Student: The target is an ester cyclase from unclassified Ignavibacteria, possibly just one domain of it: MSVQENLKIAKAFYDEFNNRNFANVQKLVDDNAELKLIPFNAKFTGKEGYLQLSQGWANAFPDGRCHVTNIAASEDGAVAEFAGRGTQTGTFMSPGGDIMPTGKRVDVPFCDVFKIKNGKIVSYNSYFDSATFMKQLGLIPEKV

The starting binder is a nanobody, numbered sequentially along its chain: EVQLVESGGGLVQAGGSLRLSCVASGIDFSSNIVAWYRQPPGNERDWVATIFGPSTYYADSVKGRFTVSRDNAKNTLYLQMNSLEPEDTATYYCWDPWRKIWGQGTLVTVSS

The two are predicted to dock like this:
Amino acid sequence: MSVQENLKIAKAFYDEFNNRNFANVQKLVDDNAELKLIPFNAKFTGKEGYLQLSQGWANAFPDGRCHVTNIAASEDGAVAEFAGRGTQTGTFMSPGGDIMPTGKRVDVPFCDVFKIKNGKIVSYNSYFDSATFMKQLGLIPEKV
Amino acid sequence: EVQLVESGGGLVQAGGSLRLSCVASGIDFSSNIVAWYRQPPGNERDWVATIFGPSTYYADSVKGRFTVSRDNAKNTLYLQMNSLEPEDTATYYCWDPWRKIWGQGTLVTVSS
């Protein structure tokens, strides 16, 4: 599909998440899409998998928002950079494990890689510095 | 009652290896963050390693020499310590950061 359409899809992914419009994002996700949180080795599949992923983040961080800083798109997909910001007042539940509420605020850079085919997200890999994330939550010590 | 019990400490020569164990009762390690700390004689407790799911995190001083792992069936956390140095001499503790519970510790002495 066109670069402009893929850019719109990637942008909508974050805009709709920030407004908690998860059903609108599910429409953009292929039934067999593979969605991964790479640092945690957490895998989610299809439209239901997107809902589990998004609710996992939103439950843990009810005030959580993706502050997009850059999106680059191609005919095959997109890459987005954003700051994930929020305060963990809920449990983060994932297939790889749970993080109990810490009450701590995070501000962590992410890089998400989308593969998009026929207007649907078929692959979503989320990359972030999990050590910084864990430090901000107070779960591992700050440096020295 | 939740308890963490470390074992496997002892005297070892520099360059040697030890494997420490931490057995938990009253909690399930499989879905929790757990960590190893150590306290060198006369010093504060220092962070060594943390495990969360498949993710592991290490202090710079132990990277490449120490490996944290767990056996969920045995509810046990491990610390494999290789290429031990005299500065690794410490009491090693298992730590549950959510419940703020320490084990009683196991002493590792590395002779030069």

Where do they meet?

Tutor: At a largely hydrophobic site comprising the target's Pro39 to Asn41, the stretch from Ser94 to Thr102, helical Ser130, Ala131 and Met134, and a loop from Leu139 to Pro141. The binder relies mostly on CDR2, helped by Ile33 in CDR1, Trp98 in CDR3 and framework Trp47. All structures and outcomes here are computed, and none has been checked by experiment.

Student: What happens with Gly53Arg and Ser55Ile in CDR2?

Tutor: The mutant is predicted to bind more weakly. Arg53 leans on the target's Gly96 and Ile55 on its Pro39 and Phe40, but Ser55's hydrogen bond to the Pro39 backbone is gone. Either replacement could be responsible.

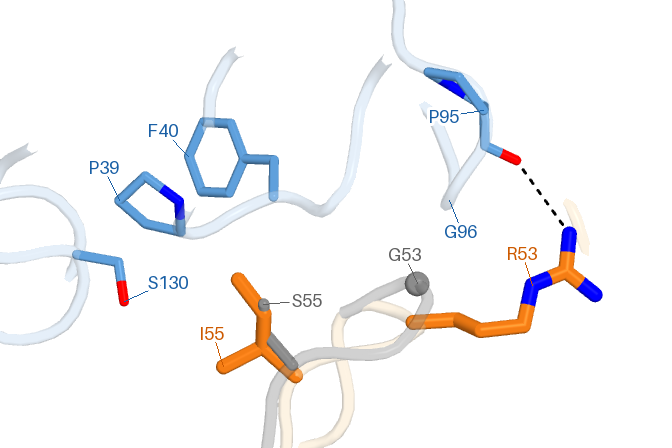
Ser55Ile and Gly53Arg near the target's Pro39, Phe40 and Gly96, with old side chains gray, new ones orange and target residues blue. Here and below, any dashes link polar atoms that lie close in one sampled model; the discussion ignores those that don't recur across predictions.

Student: And Ser31Gly in CDR1, with Gly53Gln?

Tutor: That is a predicted loss. Originally, Ser31 grazes the target's Gly97 and Asp98, and Gly53 its Gly96. The mutant cannot be placed reliably, so contacts leave the cause open.

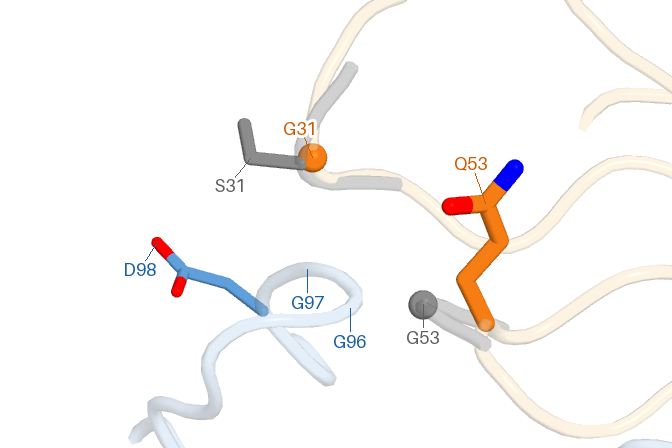
Ser31Gly and Gly53Gln beside the target's Gly96, Gly97 and Asp98.

Student: What about Asn32Thr with Tyr57Leu?

Tutor: They are predicted to diminish binding sharply, and the pose becomes uncertain. The binder's Asn32 has no lasting contact, whereas Tyr57 hydrogen-bonds to the target's Ser130 and lies against Ala131, Met134 and Ile140. Losing that ring is the likelier cause, though the pair cannot prove it.

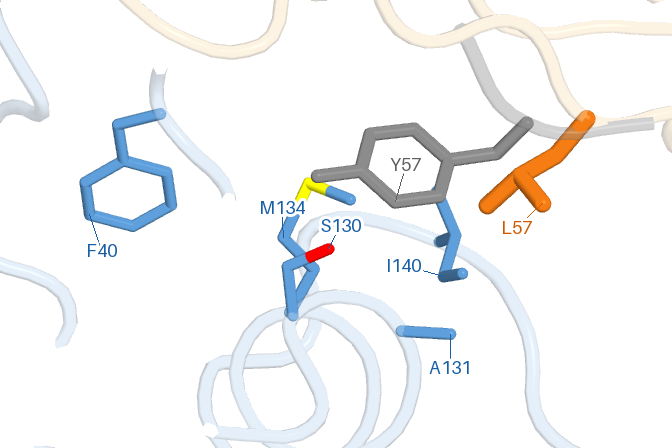
Tyr57Leu with the target's Ser130, Ala131, Met134 and Ile140.

Student: How does Ile33Phe fare?

Tutor: It is predicted to destabilize the complex greatly. Ile33 nestles against the target's Met134 and Leu139, and no dependable arrangement emerges with phenylalanine. I infer that the ring is too bulky for this spot.

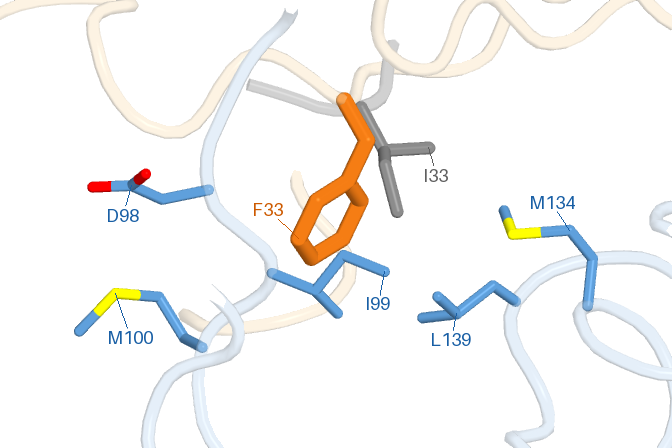
Ile33Phe near the target's Met134 and Leu139.

Student: And Tyr57Val alone?

Tutor: A large predicted loss, with no trustworthy pose. This isolates the binder's position 57. Valine has no hydroxyl for the target's Ser130 and is probably too short to span Ala131, Met134 and Ile140.

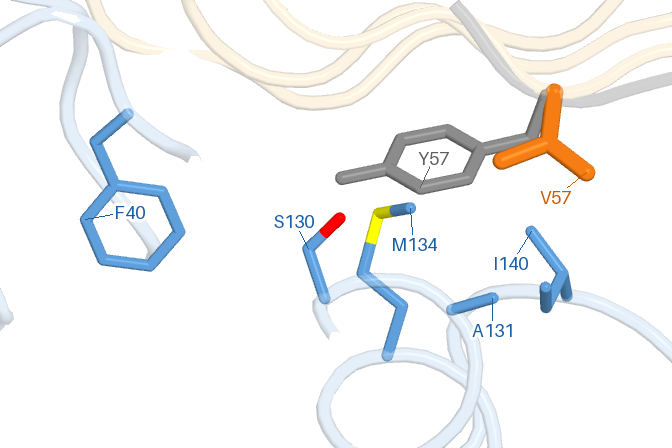
Tyr57Val facing the target's Ser130, Ala131, Met134 and Ile140.

Student: What of Pro54Val with Tyr57Phe?

Tutor: This mutant is predicted to bind more weakly. Phe57 keeps tyrosine's neighbors but cannot hydrogen-bond to the target's Ser130, while Val54 keeps proline's contact with the target's Asn41 and loses Phe40. The decline is milder than with leucine or valine at 57, suggesting the ring itself matters.

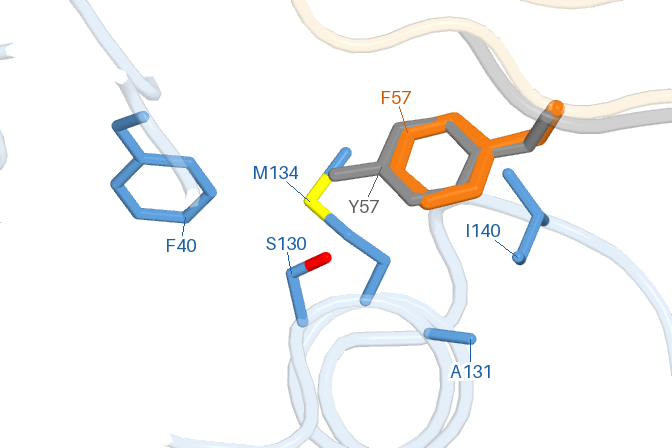
Tyr57Phe against the target's Ser130, Ala131, Met134 and Ile140.

Student: What do Ile33Val and Phe52Tyr do?

Tutor: They are predicted to boost binding greatly, and this mutant becomes the working design. Val33 retains the target's Met134 and Leu139 and adds Ile99. Like phenylalanine, Tyr52 rests on the target's Phe40, Gly97 and Ile99, but it trades Met134 for Asp98 and hydrogen-bonds to Ser94 and the Gly97 backbone. The binder's Pro97 also meets the target's Leu139, while its Pro54 leaves Phe40. Neither replacement can claim the credit alone.

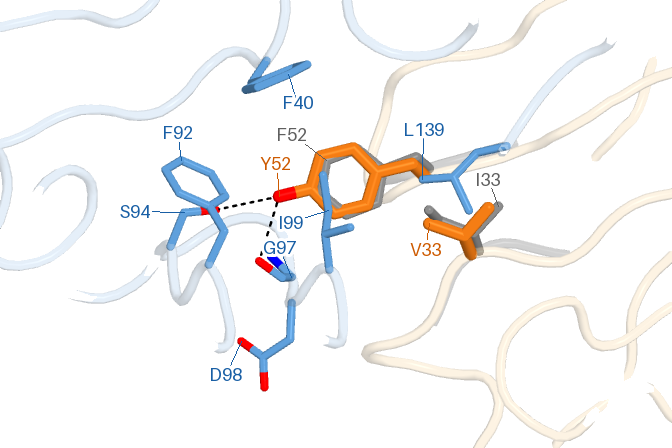
Phe52Tyr and Ile33Val among the target's Phe40, Ser94, Gly97, Ile99 and Leu139.

Student: From there, what about Tyr52Glu?

Tutor: Predicted binding is far weaker, and the binder's placement is unresolved. Glutamate removes the ring that covers the target's Phe40 and Ile99, and would put negative charge near its Asp98. Both plausibly hurt.

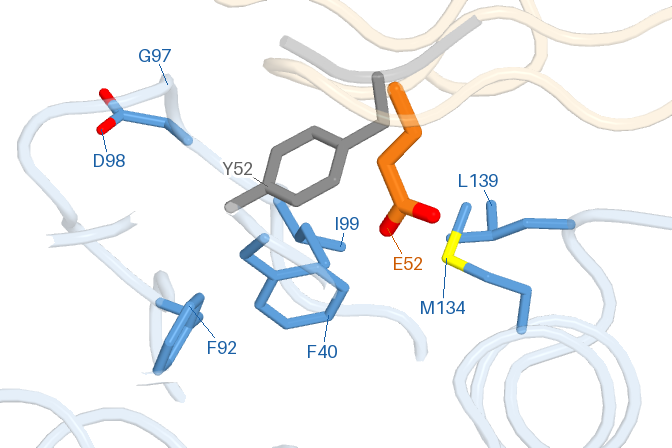
Tyr52Glu, laid onto the earlier design's pose, near the target's Phe40, Asp98 and Ile99.

Student: And Ser31Arg?

Tutor: A predicted gain, carried into the working design. By now Ser31 has a backbone-to-backbone hydrogen bond with the target's Asp98. Arginine keeps it, adds a salt bridge to that aspartate, lies along Gly97 and hydrogen-bonds to the backbone of Ser94 and Pro95. A long, positive side chain seems well suited to this acidic stretch with accessible carbonyls. The binder's Pro54 also regains the target's Phe40.

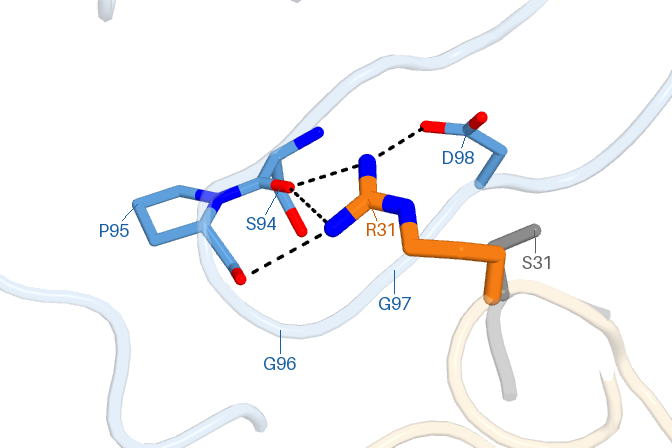
Ser31Arg alongside the target's Ser94, Pro95, Gly97 and Asp98.

Student: What follows from Tyr52Phe with Trp98Gln in CDR3?

Tutor: The mutant is predicted to bind more tightly and becomes the working design. Phe52 gives up tyrosine's hydrogen bonds and a contact with the target's Phe92, but recovers Met134. Where Trp98 lay on the target's Met100 and Pro101, Gln98 touches Ile99, Met100 and Leu139 and hydrogen-bonds to the Met100 backbone. The binder's Arg99 also reaches Met100. The shares are unknown, but the hydroxyl at 52 appears dispensable here.

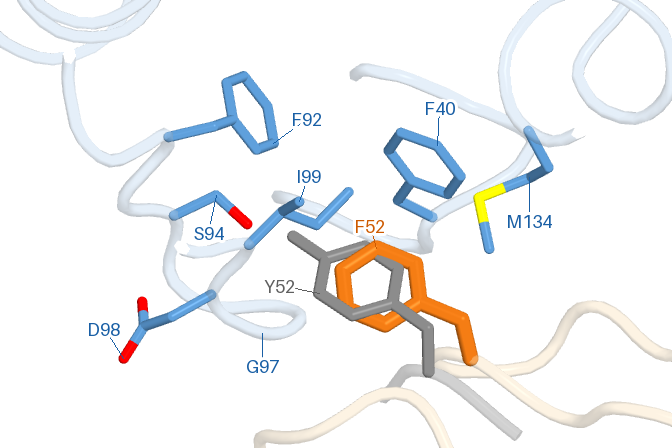
Tyr52Phe amid the target's Phe40, Ser94, Gly97, Ile99 and Met134.

Student: How about Asn32Ser with Thr50Pro?

Tutor: The pair is predicted to destabilize the complex severely. Ser32 loses asparagine's faint touch on the target's Asp98, and Pro50 meets its Ile140 just as threonine does, so contacts explain little. Proline lacks a backbone NH and may disturb the binder's strand there.

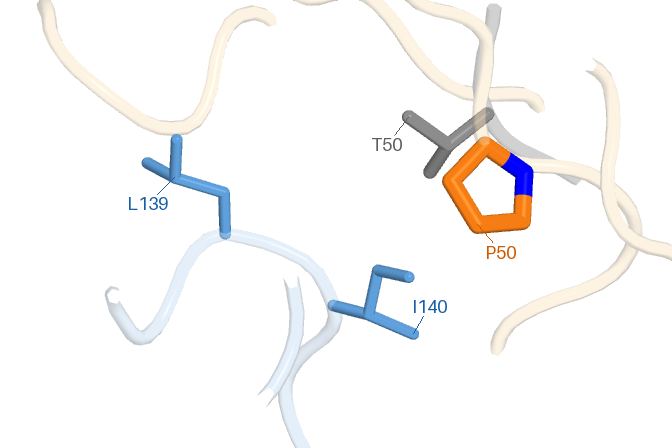
Thr50Pro next to the target's Leu139 and Ile140.

Student: And Phe52Asn with Gly53Thr?

Tutor: The predicted loss is large. Asn52 keeps the target's Met134 but abandons Phe40 and Gly97 through Ile99. The binder's Thr53 and Arg70 gain hydrogen bonds to the target's Gly96 backbone, yet Arg31 lets go of Ser94, Pro95 and Gly97. The new bonds apparently cannot repay those losses.

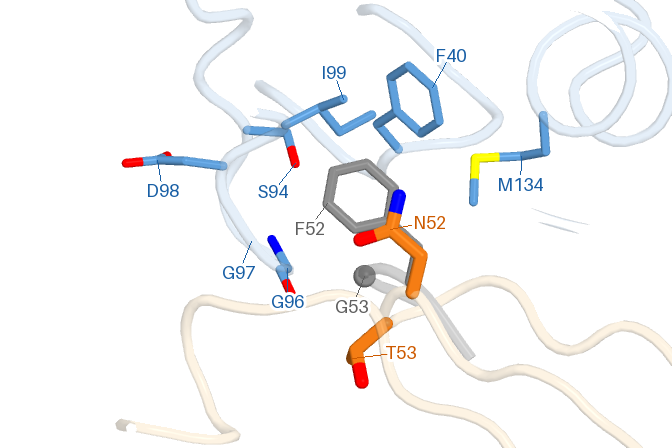
Phe52Asn and Gly53Thr near the target's Phe40, Gly96, Ile99 and Met134.

Student: What about Pro54Ile with Ser55Ala?

Tutor: Predicted binding is essentially unchanged, so the working design stays. Ile54 touches the target's Phe40 and Asn41 as proline does. Ala55 exchanges the hydrogen bond to the target's Pro39 for contact with Phe40, so that bond does not look essential.

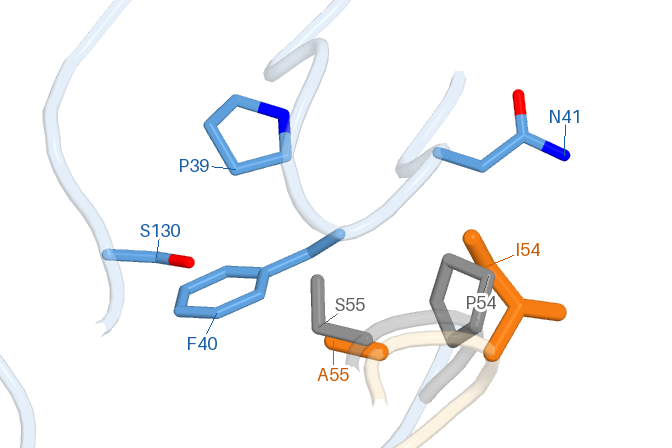
Pro54Ile and Ser55Ala by the target's Pro39, Phe40 and Asn41.

Student: And Ser55Glu with Pro97Asp in CDR3?

Tutor: They are predicted to diminish binding. Glu55 drops serine's bond to the target's Pro39, instead resting against Pro39 and Phe40 and hydrogen-bonding to Ser130. Asp97, like proline, only skims the target's Leu139, but neighboring Gln98 loses Ile99, Leu139 and its bond to the Met100 backbone. Proline may help hold CDR3 in shape.

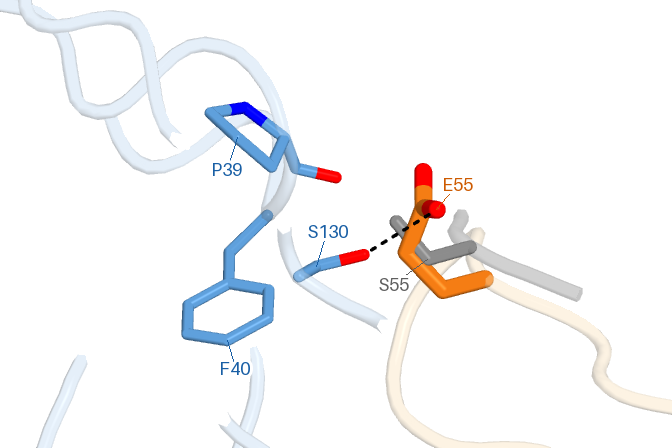
Ser55Glu with the target's Pro39, Phe40 and Ser130.

Student: What happens with Phe52Leu and Ser55Asp?

Tutor: This mutant is predicted to bind more weakly. Leu52 retains the target's Gly97, Ile99 and Met134 but misses Phe40 and Asp98. Asp55 touches the target's Phe40 and bonds to its backbone instead of Pro39's. Leucine may cover too little surface, though the added charge could also contribute.

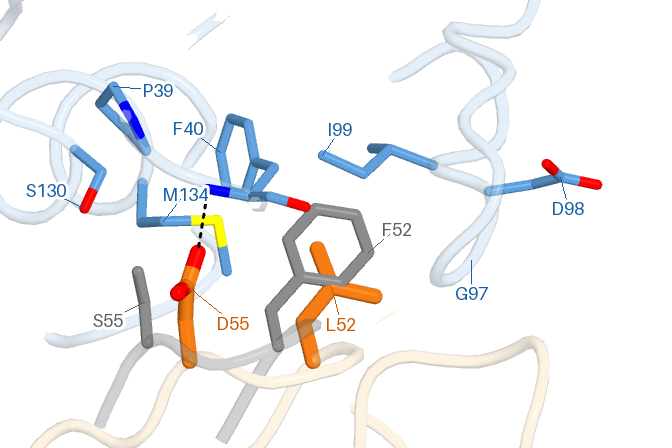
Phe52Leu and Ser55Asp near the target's Pro39, Phe40, Ile99 and Met134.

Student: Which design comes out best overall?

Tutor: The one carrying Ser31Arg, Ile33Val and Trp98Gln, with position 52 back at phenylalanine. It is predicted to bind far more tightly than the start, with a confidently modelled interface: EVQLVESGGGLVQAGGSLRLSCVASGIDFSRNVVAWYRQPPGNERDWVATIFGPSTYYADSVKGRFTVSRDNAKNTLYLQMNSLEPEDTATYYCWDPQRKIWGQGTLVTVSS

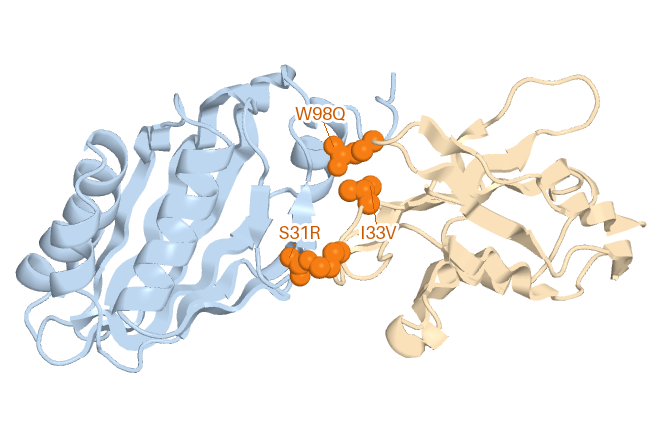
The whole final complex, with the target pale blue, the binder pale orange and side chains that differ from the start as orange spheres.

Student: So what does this target want from a binder?

Tutor: The predictions favor a hydrophobic center with polar bonds around it. That means an aromatic ring at binder position 52 over the target's Phe40 and Ile99, tyrosine at 57 by its Ser130 and Met134, and a compact branched side chain at 33 against its Met134 and Leu139. The binder's Trp47 and Thr50 cover the target's Ile140 throughout the improved designs. At the edge, the predictions favor arginine at 31 for the target's Asp98 and nearby backbone, and, less certainly, glutamine at 98 for the Met100 backbone. Positions 54 and 55 allow some variation.

They argue against a ring at 33, glutamate at 52 and valine at 57. On evidence from paired replacements only, they also disfavor other nonaromatic residues at 52 and 57, proline at 50, acidic residues at 55 or 97, and replacing Gly53.